A phenylalanine exposed on a β-sheet marked the binding site of this bacterial integron gene cassette protein. Acidic side chains dotted the surrounding strands, and a proline-bearing loop flanked the site. The binder was a helical miniprotein of 82 residues.

Target sequence: MKKRVESAIRLILENIGEGWFIILEEPDTEKFVQFAYDEDTGLIFDLPFQALDEDELVRARQVLGEAGVGDEVASIFDSPDGEAIGEQRSFNSMVGSDVEQAVDLVHRVFTYVYGFDDKTRFNVTISC

Starting binder: RYYNVIYGILKKAGVSDEDARKIAKEMDVIAEEVLEEHKGKSSPAQISADLASKFLKVLRENGEKGLPNALLLITRYVVFNQ

Structure prediction before any mutation:
Amino acid sequence: MKKRVESAIRLILENIGEGWFIILEEPDTEKFVQFAYDEDTGLIFDLPFQALDEDELVRARQVLGEAGVGDEVASIFDSPDGEAIGEQRSFNSMVGSDVEQAVDLVHRVFTYVYGFDDKTRFNVTISC
Amino acid sequence: RYYNVIYGILKKAGVSDEDARKIAKEMDVIAEEVLEEHKGKSSPAQISADLASKFLKVLRENGEKGLPNALLLITRYVVFNQ
């Protein structure tokens, strides 16, 4: 698992231009984790709360919290100057160019949040 | 349906008012089309990937670099508020 993830991230970092999106998905369960990137920001790890059931959310708070990743909250507005109509929550972290941290976060999610083992296959999708 | 939220996210990311309105209009059309195309057929990740690809194209055509935080927020909102 970790070596396949590392190879994918390094390959993408070596070949990517201005901006892109990476999604790692186990296709049978549809469980996923994602990154966004641009050259100024580096990698951003993202695991939306909406992708998780209640038990997964509890495990994610613990496992990602141990790695220093807490939840982030973004307010949603239905007008530029209006009041907030809701929130988006995710486990979100600026990883930058730290490939080892990016790999560790994916491993934590797939193994300890989703319960996948080292033989689990997953798809890597790149949008650019 | 997504226009106001997309516009708000783009404005908070520092996009000019004129560009944010234009981009949000284009992204709203894309979002409706992508969701209809994928209806009942695709995972959230597959929908997110298709949205992100098309949204990145709109951003580039309007002179914006990736805007990764805005892209995450917009894509997430569309996928999980169908």
């Amino acid at each position: 698992m970790k070596k396949r993830v590392e190879s994918a991230i390094r390959l993408i970092l070596e070949n990517i231009g201005e901006g892109w999106f990476i999604i790692l998905e186990e296709p049978d369960t549809e469980k996923f984790v994602q990154f966004a990137y641009d050259e100024d920001t580096g990698l951003i790890f993202d695991l939306p709360f909406q992708a998780l059931d209640e038990d997964e959310l509890v495990r994610a708070r613990q496992v990602l919290g141990e790695a220093g990743v807490g939840d982030e909250v973004a307010s949603i507005f239905d007008s530029p100057d209006g009041e907030a109509i809701g929130e988006q929550r995710s486990f979100n972290s600026m990883v930058g160019s730290d490939v080892e941290q990016a790999v560790d976060l994916v491993h934590r999610v797939f193994t300890y949040v989703y319960g996948f083992d080292d033989k689990t296959r997953f798809n890597v999708t790149i949008s650019c | 349906r997504y226009y106001n939220v997309i516009y708000g996210i783009l404005k908070k990311a520092g996009v000019s008012d004129e560009d944010a309105r234009k981009i949000a209009k284009e992204m709203d059309v894309i979002a409706e089309e992508v969701l209809e195309e994928h209806k009942g057929k695709s995972s959230p990740a597959q929908i997110s990937a298709d949205l992100a690809s098309k949204f990145l194209k709109v951003l580039r055509e309007n002179g914006e670099k990736g805007l990764p935080n805005a892209l995450l927020l917009i894509t997430r909102y569309v996928v999980f508020n169908q």

All structures and outcomes here were computed rather than measured, so every verdict on binding is a prediction from a modelled interface.

That phenylalanine, the target's F21, initially lay beneath binder residues A52 in helix 3 and L71, L72 and T75 in helix 4. Further along helix 4, R76 formed a salt bridge with the target's D46, while helix 1 ran beside the target's loop from F77 to P80. Each variant was made from the running best, at first the starting design, and compared with it. All edits refer to binder positions.

## Variant 1: Y7R

Y7R left predicted binding about the same and was not kept. The tyrosine in helix 1 had rested against the target's P80, and arginine did likewise. Either an aromatic ring or the long stem of an arginine can cover a proline, which may explain the tolerance.

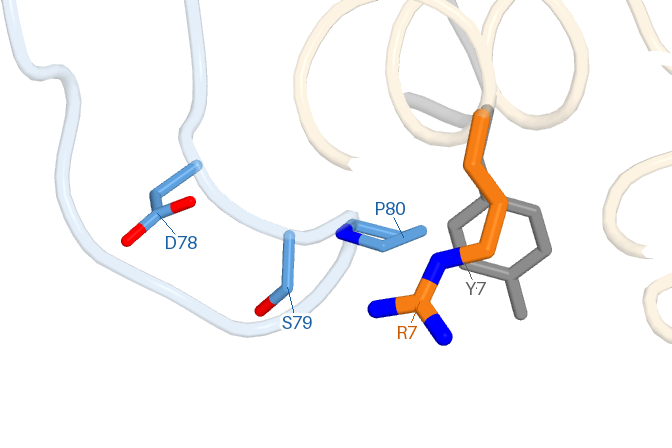
Y7R beside target residues D78, S79 and P80, with the old side chain in gray, the new one in orange and the target's residues in blue. These views use one predicted model apiece and draw its polar contacts as dashes; only those that persist from model to model count as bonds in the text.

## Variant 2: K12Y+L72Y

K12Y+L72Y was predicted to weaken binding and was dropped. In helix 1, tyrosine kept the lysine's contact with the target's F77. In helix 4, L72 had nestled among target residues F21, Q34, A36, I44 and D46. Tyrosine there added hydrogen bonds to the backbone of A36 and I44, but binder A49 lost the target's T125. The larger ring may have disturbed how the helices sat on the sheet.

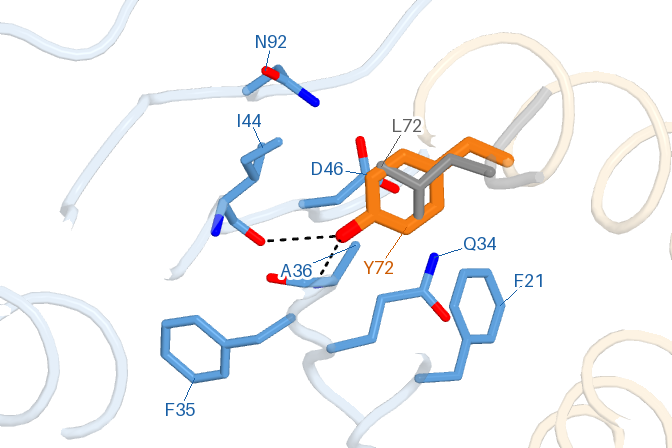
L72Y among target residues F21, Q34, A36, I44 and D46.

## Variant 3: Q46I+F80I

With Q46I+F80I, predicted binding weakened, and the starting design stood. Position 46 in helix 3 gave up only a glancing contact with the target's E25. In helix 4, F80 had spanned target residues F32, P48 and Q50, whereas isoleucine reached only Q50, and binder A45 and A49 also lost packing. The shorter, branched side chain probably covered this patch less well.

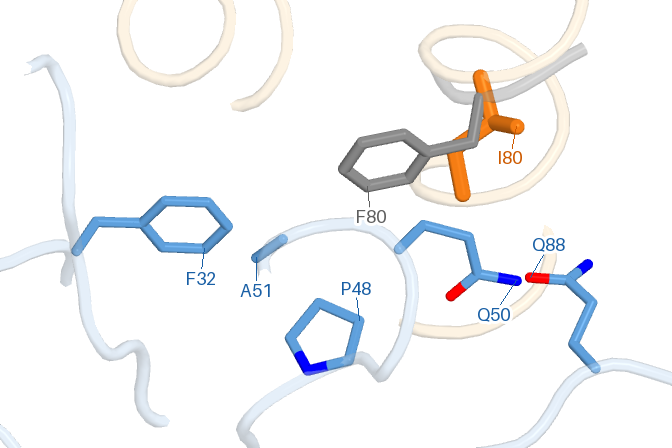
F80I near target residues F32, P48 and Q50.

## Variant 4: G8S+K12R

G8S+K12R was predicted to strengthen binding and became the running best. G8 in helix 1 had made no lasting contact, but serine met the target's F77 and S79 and hydrogen-bonded to the S79 backbone. Arginine at position 12 stayed against F77 and added a hydrogen bond to the backbone of the target's P80. Both edits offered partners to the loop's exposed backbone, and either could have supplied the gain.

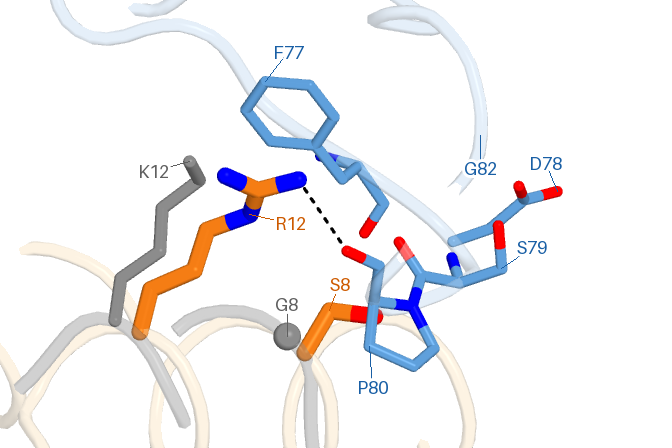
G8S and K12R beside target residues F77, S79 and P80.

## Variant 5: K65A+L72Y

K65A+L72Y was predicted to weaken binding greatly and was discarded. The loop residue K65 had only grazed the target's W20. Tyrosine at position 72 hydrogen-bonded to the target's D46 and still touched F21, but gave up leucine's contacts with A36 and I44. A new polar bond seemed a poor exchange for close nonpolar fit, although K65A may have contributed.

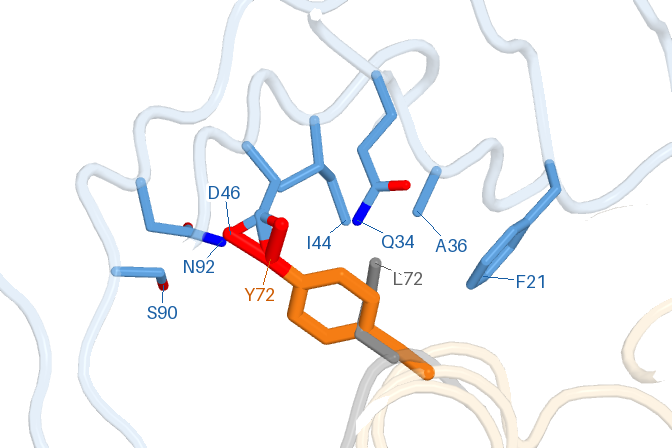
L72Y with target residues F21, A36, I44 and D46.

## Variant 6: F80N

On its own, F80N was predicted to weaken binding, so phenylalanine stayed. Both side chains touched the target's Q50 from helix 4, and the binder even gained contacts elsewhere, so the contacts did not explain the loss. A small amide may simply have buried less surface than a ring.

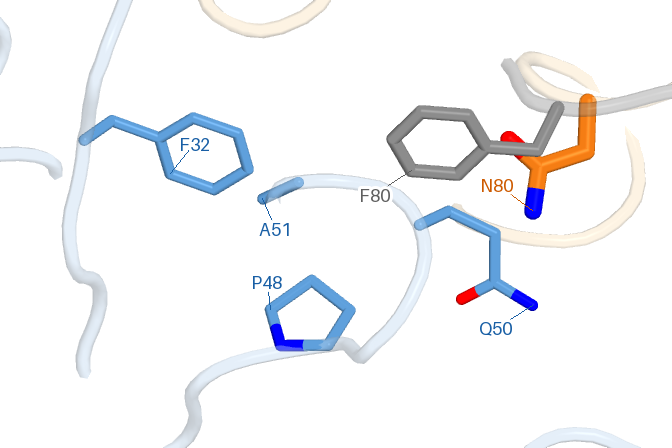
F80N near target residues F32, P48, Q50 and A51.

## Variant 7: Y7R+L56R

Predicted binding weakened with Y7R+L56R, and neither edit was kept. Position 7 again held the target's P80. In helix 3, arginine retained L56's contacts with target residues W20 and C128, reached G19 and hydrogen-bonded to the C128 backbone, but binder R12 and R76 lost hydrogen bonds. Since Y7R had been neutral earlier, the likelier cause was the charge brought into leucine's nonpolar contact.

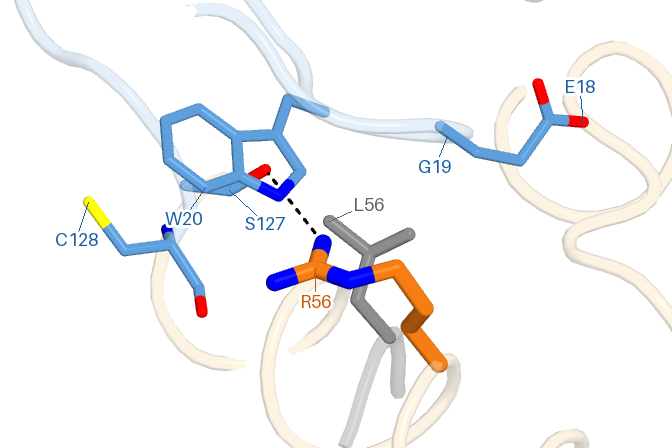
L56R beside target residues G19, W20 and C128.

## Variant 8: P68A

The single edit P68A was predicted to strengthen binding and was carried forward. At the start of helix 4, proline had lain against target residues A36, D38, T41 and I44. Alanine settled along A36, Y37 and D38, and its backbone hydrogen-bonded to D38. Proline lacks an amide hydrogen, so replacing it plausibly freed a donor at the helix tip, a natural place to receive an aspartate.

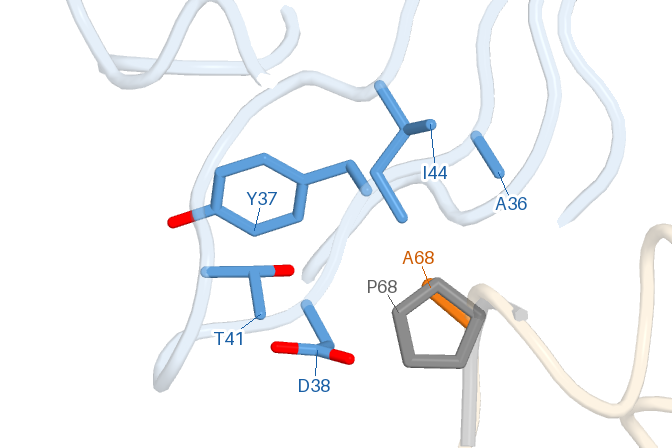
P68A with target residues A36, Y37, D38, T41 and I44.

## Variant 9: S48L+S53E+F80Y

Together, S48L+S53E+F80Y were predicted to strengthen binding, and all three entered the running best. In helix 3, S48 had scarcely reached the target, whereas leucine leaned on the target's F32. Position 53 remained marginal, and Y80 kept phenylalanine's contacts with target residues P48 and Q50. The added nonpolar contact was a plausible source of the gain, but no edit was isolated.

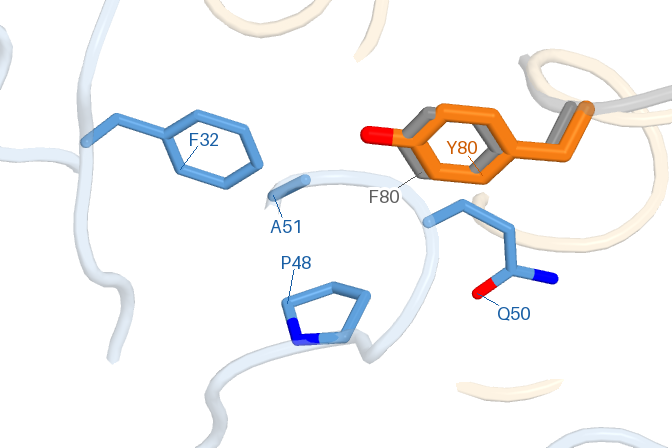
F80Y near target residues F32, P48 and Q50.

## Variant 10: A68D+Y77E

A68D+Y77E was predicted to weaken binding sharply and was rejected. Aspartate at position 68 put a negative charge beside the target's D38, which lost its hydrogen bonds to the binder backbone at positions 67 and 68. Later in helix 4, glutamate traded Y77's contact with the target's I76 for a hydrogen bond to Q88. Charge repulsion and lost nonpolar cover could both have mattered.

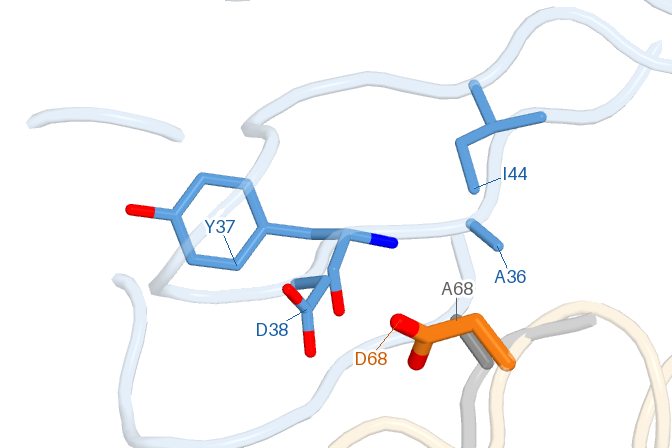
A68D beside target residues A36, Y37, D38 and I44.

## Variant 11: K11V+R76K

Predicted binding strengthened with K11V+R76K, which became the running best. K11 in helix 1 had no stable partner, while valine met the nonpolar ring of the target's P80. In helix 4, lysine preserved arginine's salt bridge to the target's D46 and hydrogen bond to S90, though not the hydrogen bond to Q88. Binder L73 also settled against target residues A74 and I76. Better packing in either region may have been responsible.

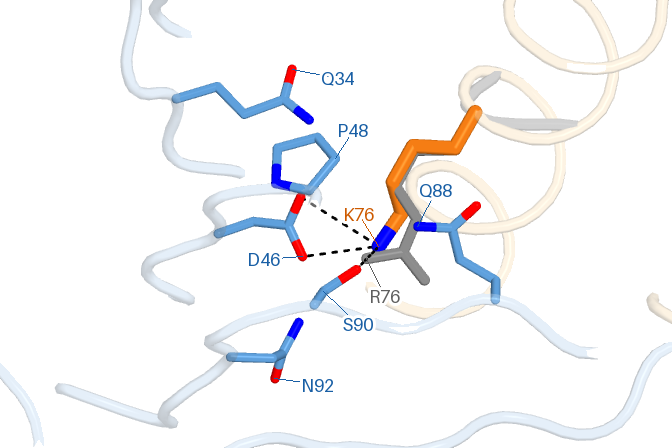
R76K among target residues D46, P48, Q88 and S90.

## Variant 12: R12K+G66K

R12K+G66K made little difference to predicted binding and was not adopted. Lysine at position 12 reproduced arginine's contact with the target's F77 and its hydrogen bond to the P80 backbone. In the binder's loop, K66 lay against the target's D40, which glycine had only skimmed, but the opposite charges formed no salt bridge.

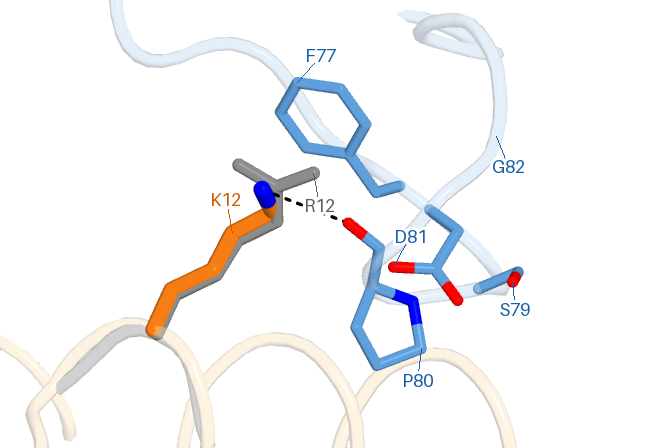
R12K near target residues F77, S79, P80 and D81.

## Variant 13: G66T+A68S

After G66T+A68S, predicted binding was essentially unchanged, and the running best stood. Threonine reached target residues G19 and D38. Serine kept alanine's backbone hydrogen bond to D38 and added bonds to D38 and the target's Y37 backbone, while binder L67 lost its bond to D38. The new bonds may only have offset that loss and the cost of displacing water.

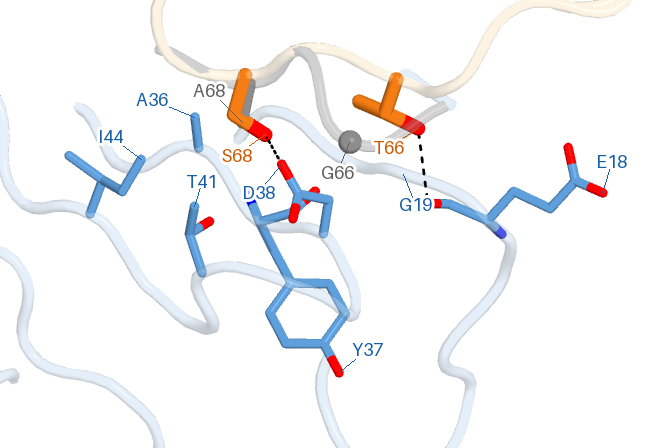
G66T and A68S with target residues G19, Y37 and D38.

## Variant 14: L56Y+N69F+L71Y

L56Y+N69F+L71Y was predicted to weaken binding and was set aside. In helix 3, Y56 lost leucine's contacts with the target's W20 and C128. In helix 4, F69 reached the target's M94 but forfeited asparagine's hydrogen bond to N92, and Y71 left the target's F21 for A36 and the backbone of W20 and Y37. Binder L72 also lost packing, suggesting that the rings together were too bulky.

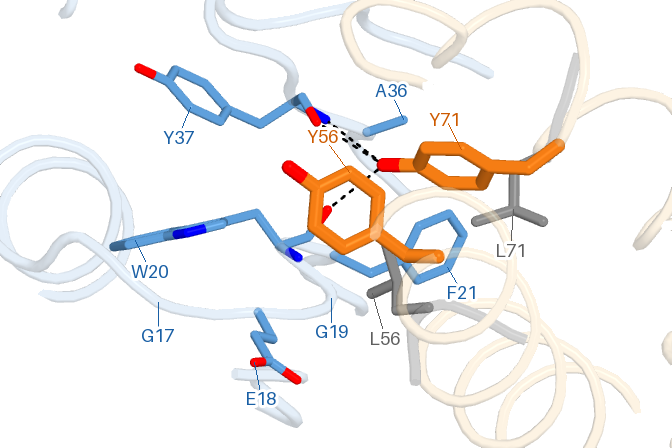
L56Y and L71Y among target residues G19, W20, F21, A36 and Y37.

## Variant 15: R12I

R12I was predicted to leave binding much as it was, and arginine remained. Isoleucine could not hydrogen-bond to the backbone of the target's P80, but it lay against both F77 and P80. Nonpolar contact apparently could stand in for the polar bond at this point in helix 1.

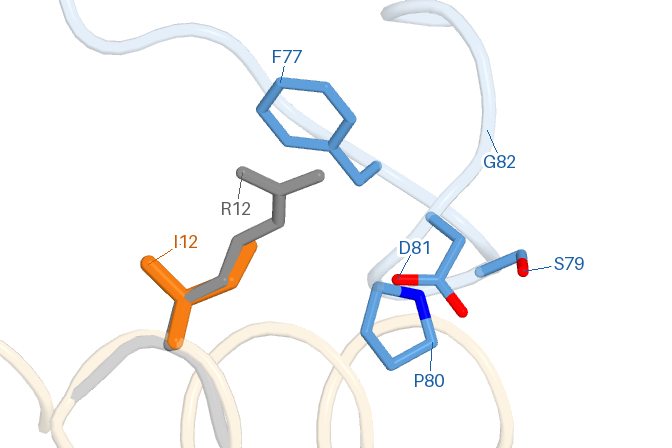
R12I beside target residues F77, S79 and P80.

## Variant 16: S43H+A45K+Y80F

The combination S43H+A45K+Y80F was predicted to weaken binding and was not retained. Histidine in the binder's loop reached the target's F32 but lost serine's hydrogen bond to E25. In helix 3, K45 kept alanine's contacts and formed salt bridges with target residues E25 and E30, while position 80 kept its partners. Exposed salt bridges often yield little, and larger side chains may have crowded this end of the helix.

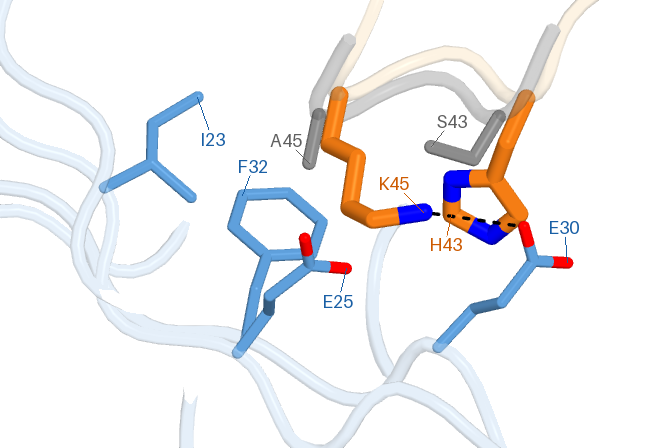
S43H and A45K near target residues I23, E25, E30 and F32.

## Variant 17: L72N+Y77T

L72N+Y77T was predicted to weaken binding, leaving the running best in place. Asparagine hydrogen-bonded to the target's Q34 and D46 but lost leucine's hold on A36 and I44. Threonine hardly reached the target's I76, which tyrosine had covered. Both edits stripped nonpolar surface from helix 4, and the polar bonds seemingly did not compensate.

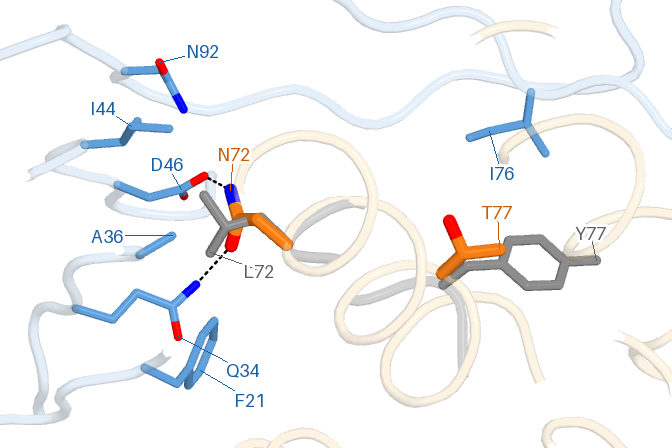
L72N and Y77T with target residues F21, Q34, A36, I44, D46 and I76.

## Variant 18: L72F+L73G

With L72F+L73G, predicted binding weakened, and both leucines stayed. Phenylalanine kept all of L72's partners and added the target's F35. Glycine gave up L73's packing against target residues A74, I76 and Q88, making only a backbone hydrogen bond to Q88, and binder K76 lost packing too. The missing side chain, glycine's tendency to loosen helices or the larger ring could each have contributed.

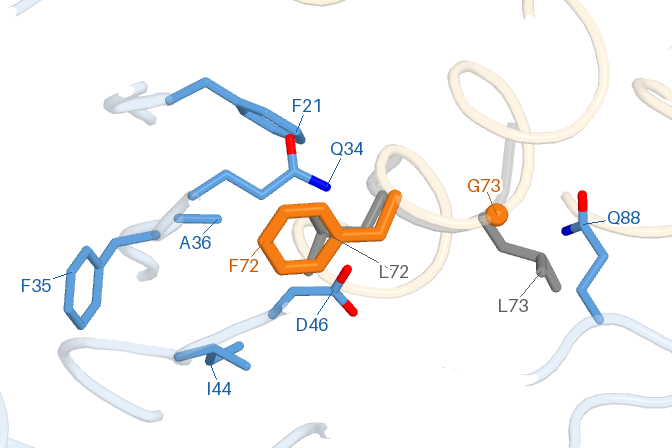
L72F and L73G among target residues F21, F35, A36, I44, D46 and Q88.

## The resulting design

The best design overall was variant 11, carrying G8S+K11V+K12R+S48L+S53E+P68A+R76K+F80Y. It was predicted to bind far more strongly than the starting design, and its interface was modelled with confidence.

Final binder: RYYNVIYSILVRAGVSDEDARKIAKEMDVIAEEVLEEHKGKSSPAQILADLAEKFLKVLRENGEKGLANALLLITKYVVYNQ

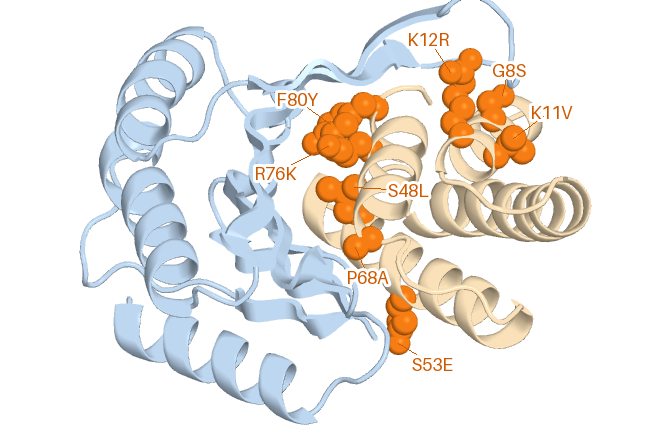
The whole final complex, with the target in pale blue, the binder in pale orange and the side chains that differ from the start as orange spheres.

The predictions favored an interface built around helix 4. Leucines at binder positions 71, 72 and 73 covered the target's sheet, from F21 and I44 to A74 and I76, and tyrosine at 77 added cover on I76. Every variant that replaced L72 fared worse, although each carried another edit. Position 68 suited a small, uncharged residue with a backbone amide free for the target's D38, and P68A was the only gain traced to a single edit. A positive side chain at 76 paired with the target's D46, and an aromatic ring at 80 was preferred beside the target's P48 and Q50.

Around this core, the favored helix 3 had leucines at 48 and 56 against the target's F32 and W20, with small residues at 45 and at nearby loop position 43. Helix 1 met the target's loop with a hydrogen-bonding serine at 8 and a nonpolar valine at 11, while positions 7 and 12 tolerated quite different side chains.

The predictions disfavored variants that set an acid beside the target's D38, put larger or polar residues in place of the interface leucines, or removed the rings at binder positions 77 and 80. Extra hydrogen bonds and salt bridges did not by themselves signal stronger predicted binding, and they were most promising where the close nonpolar fit was preserved.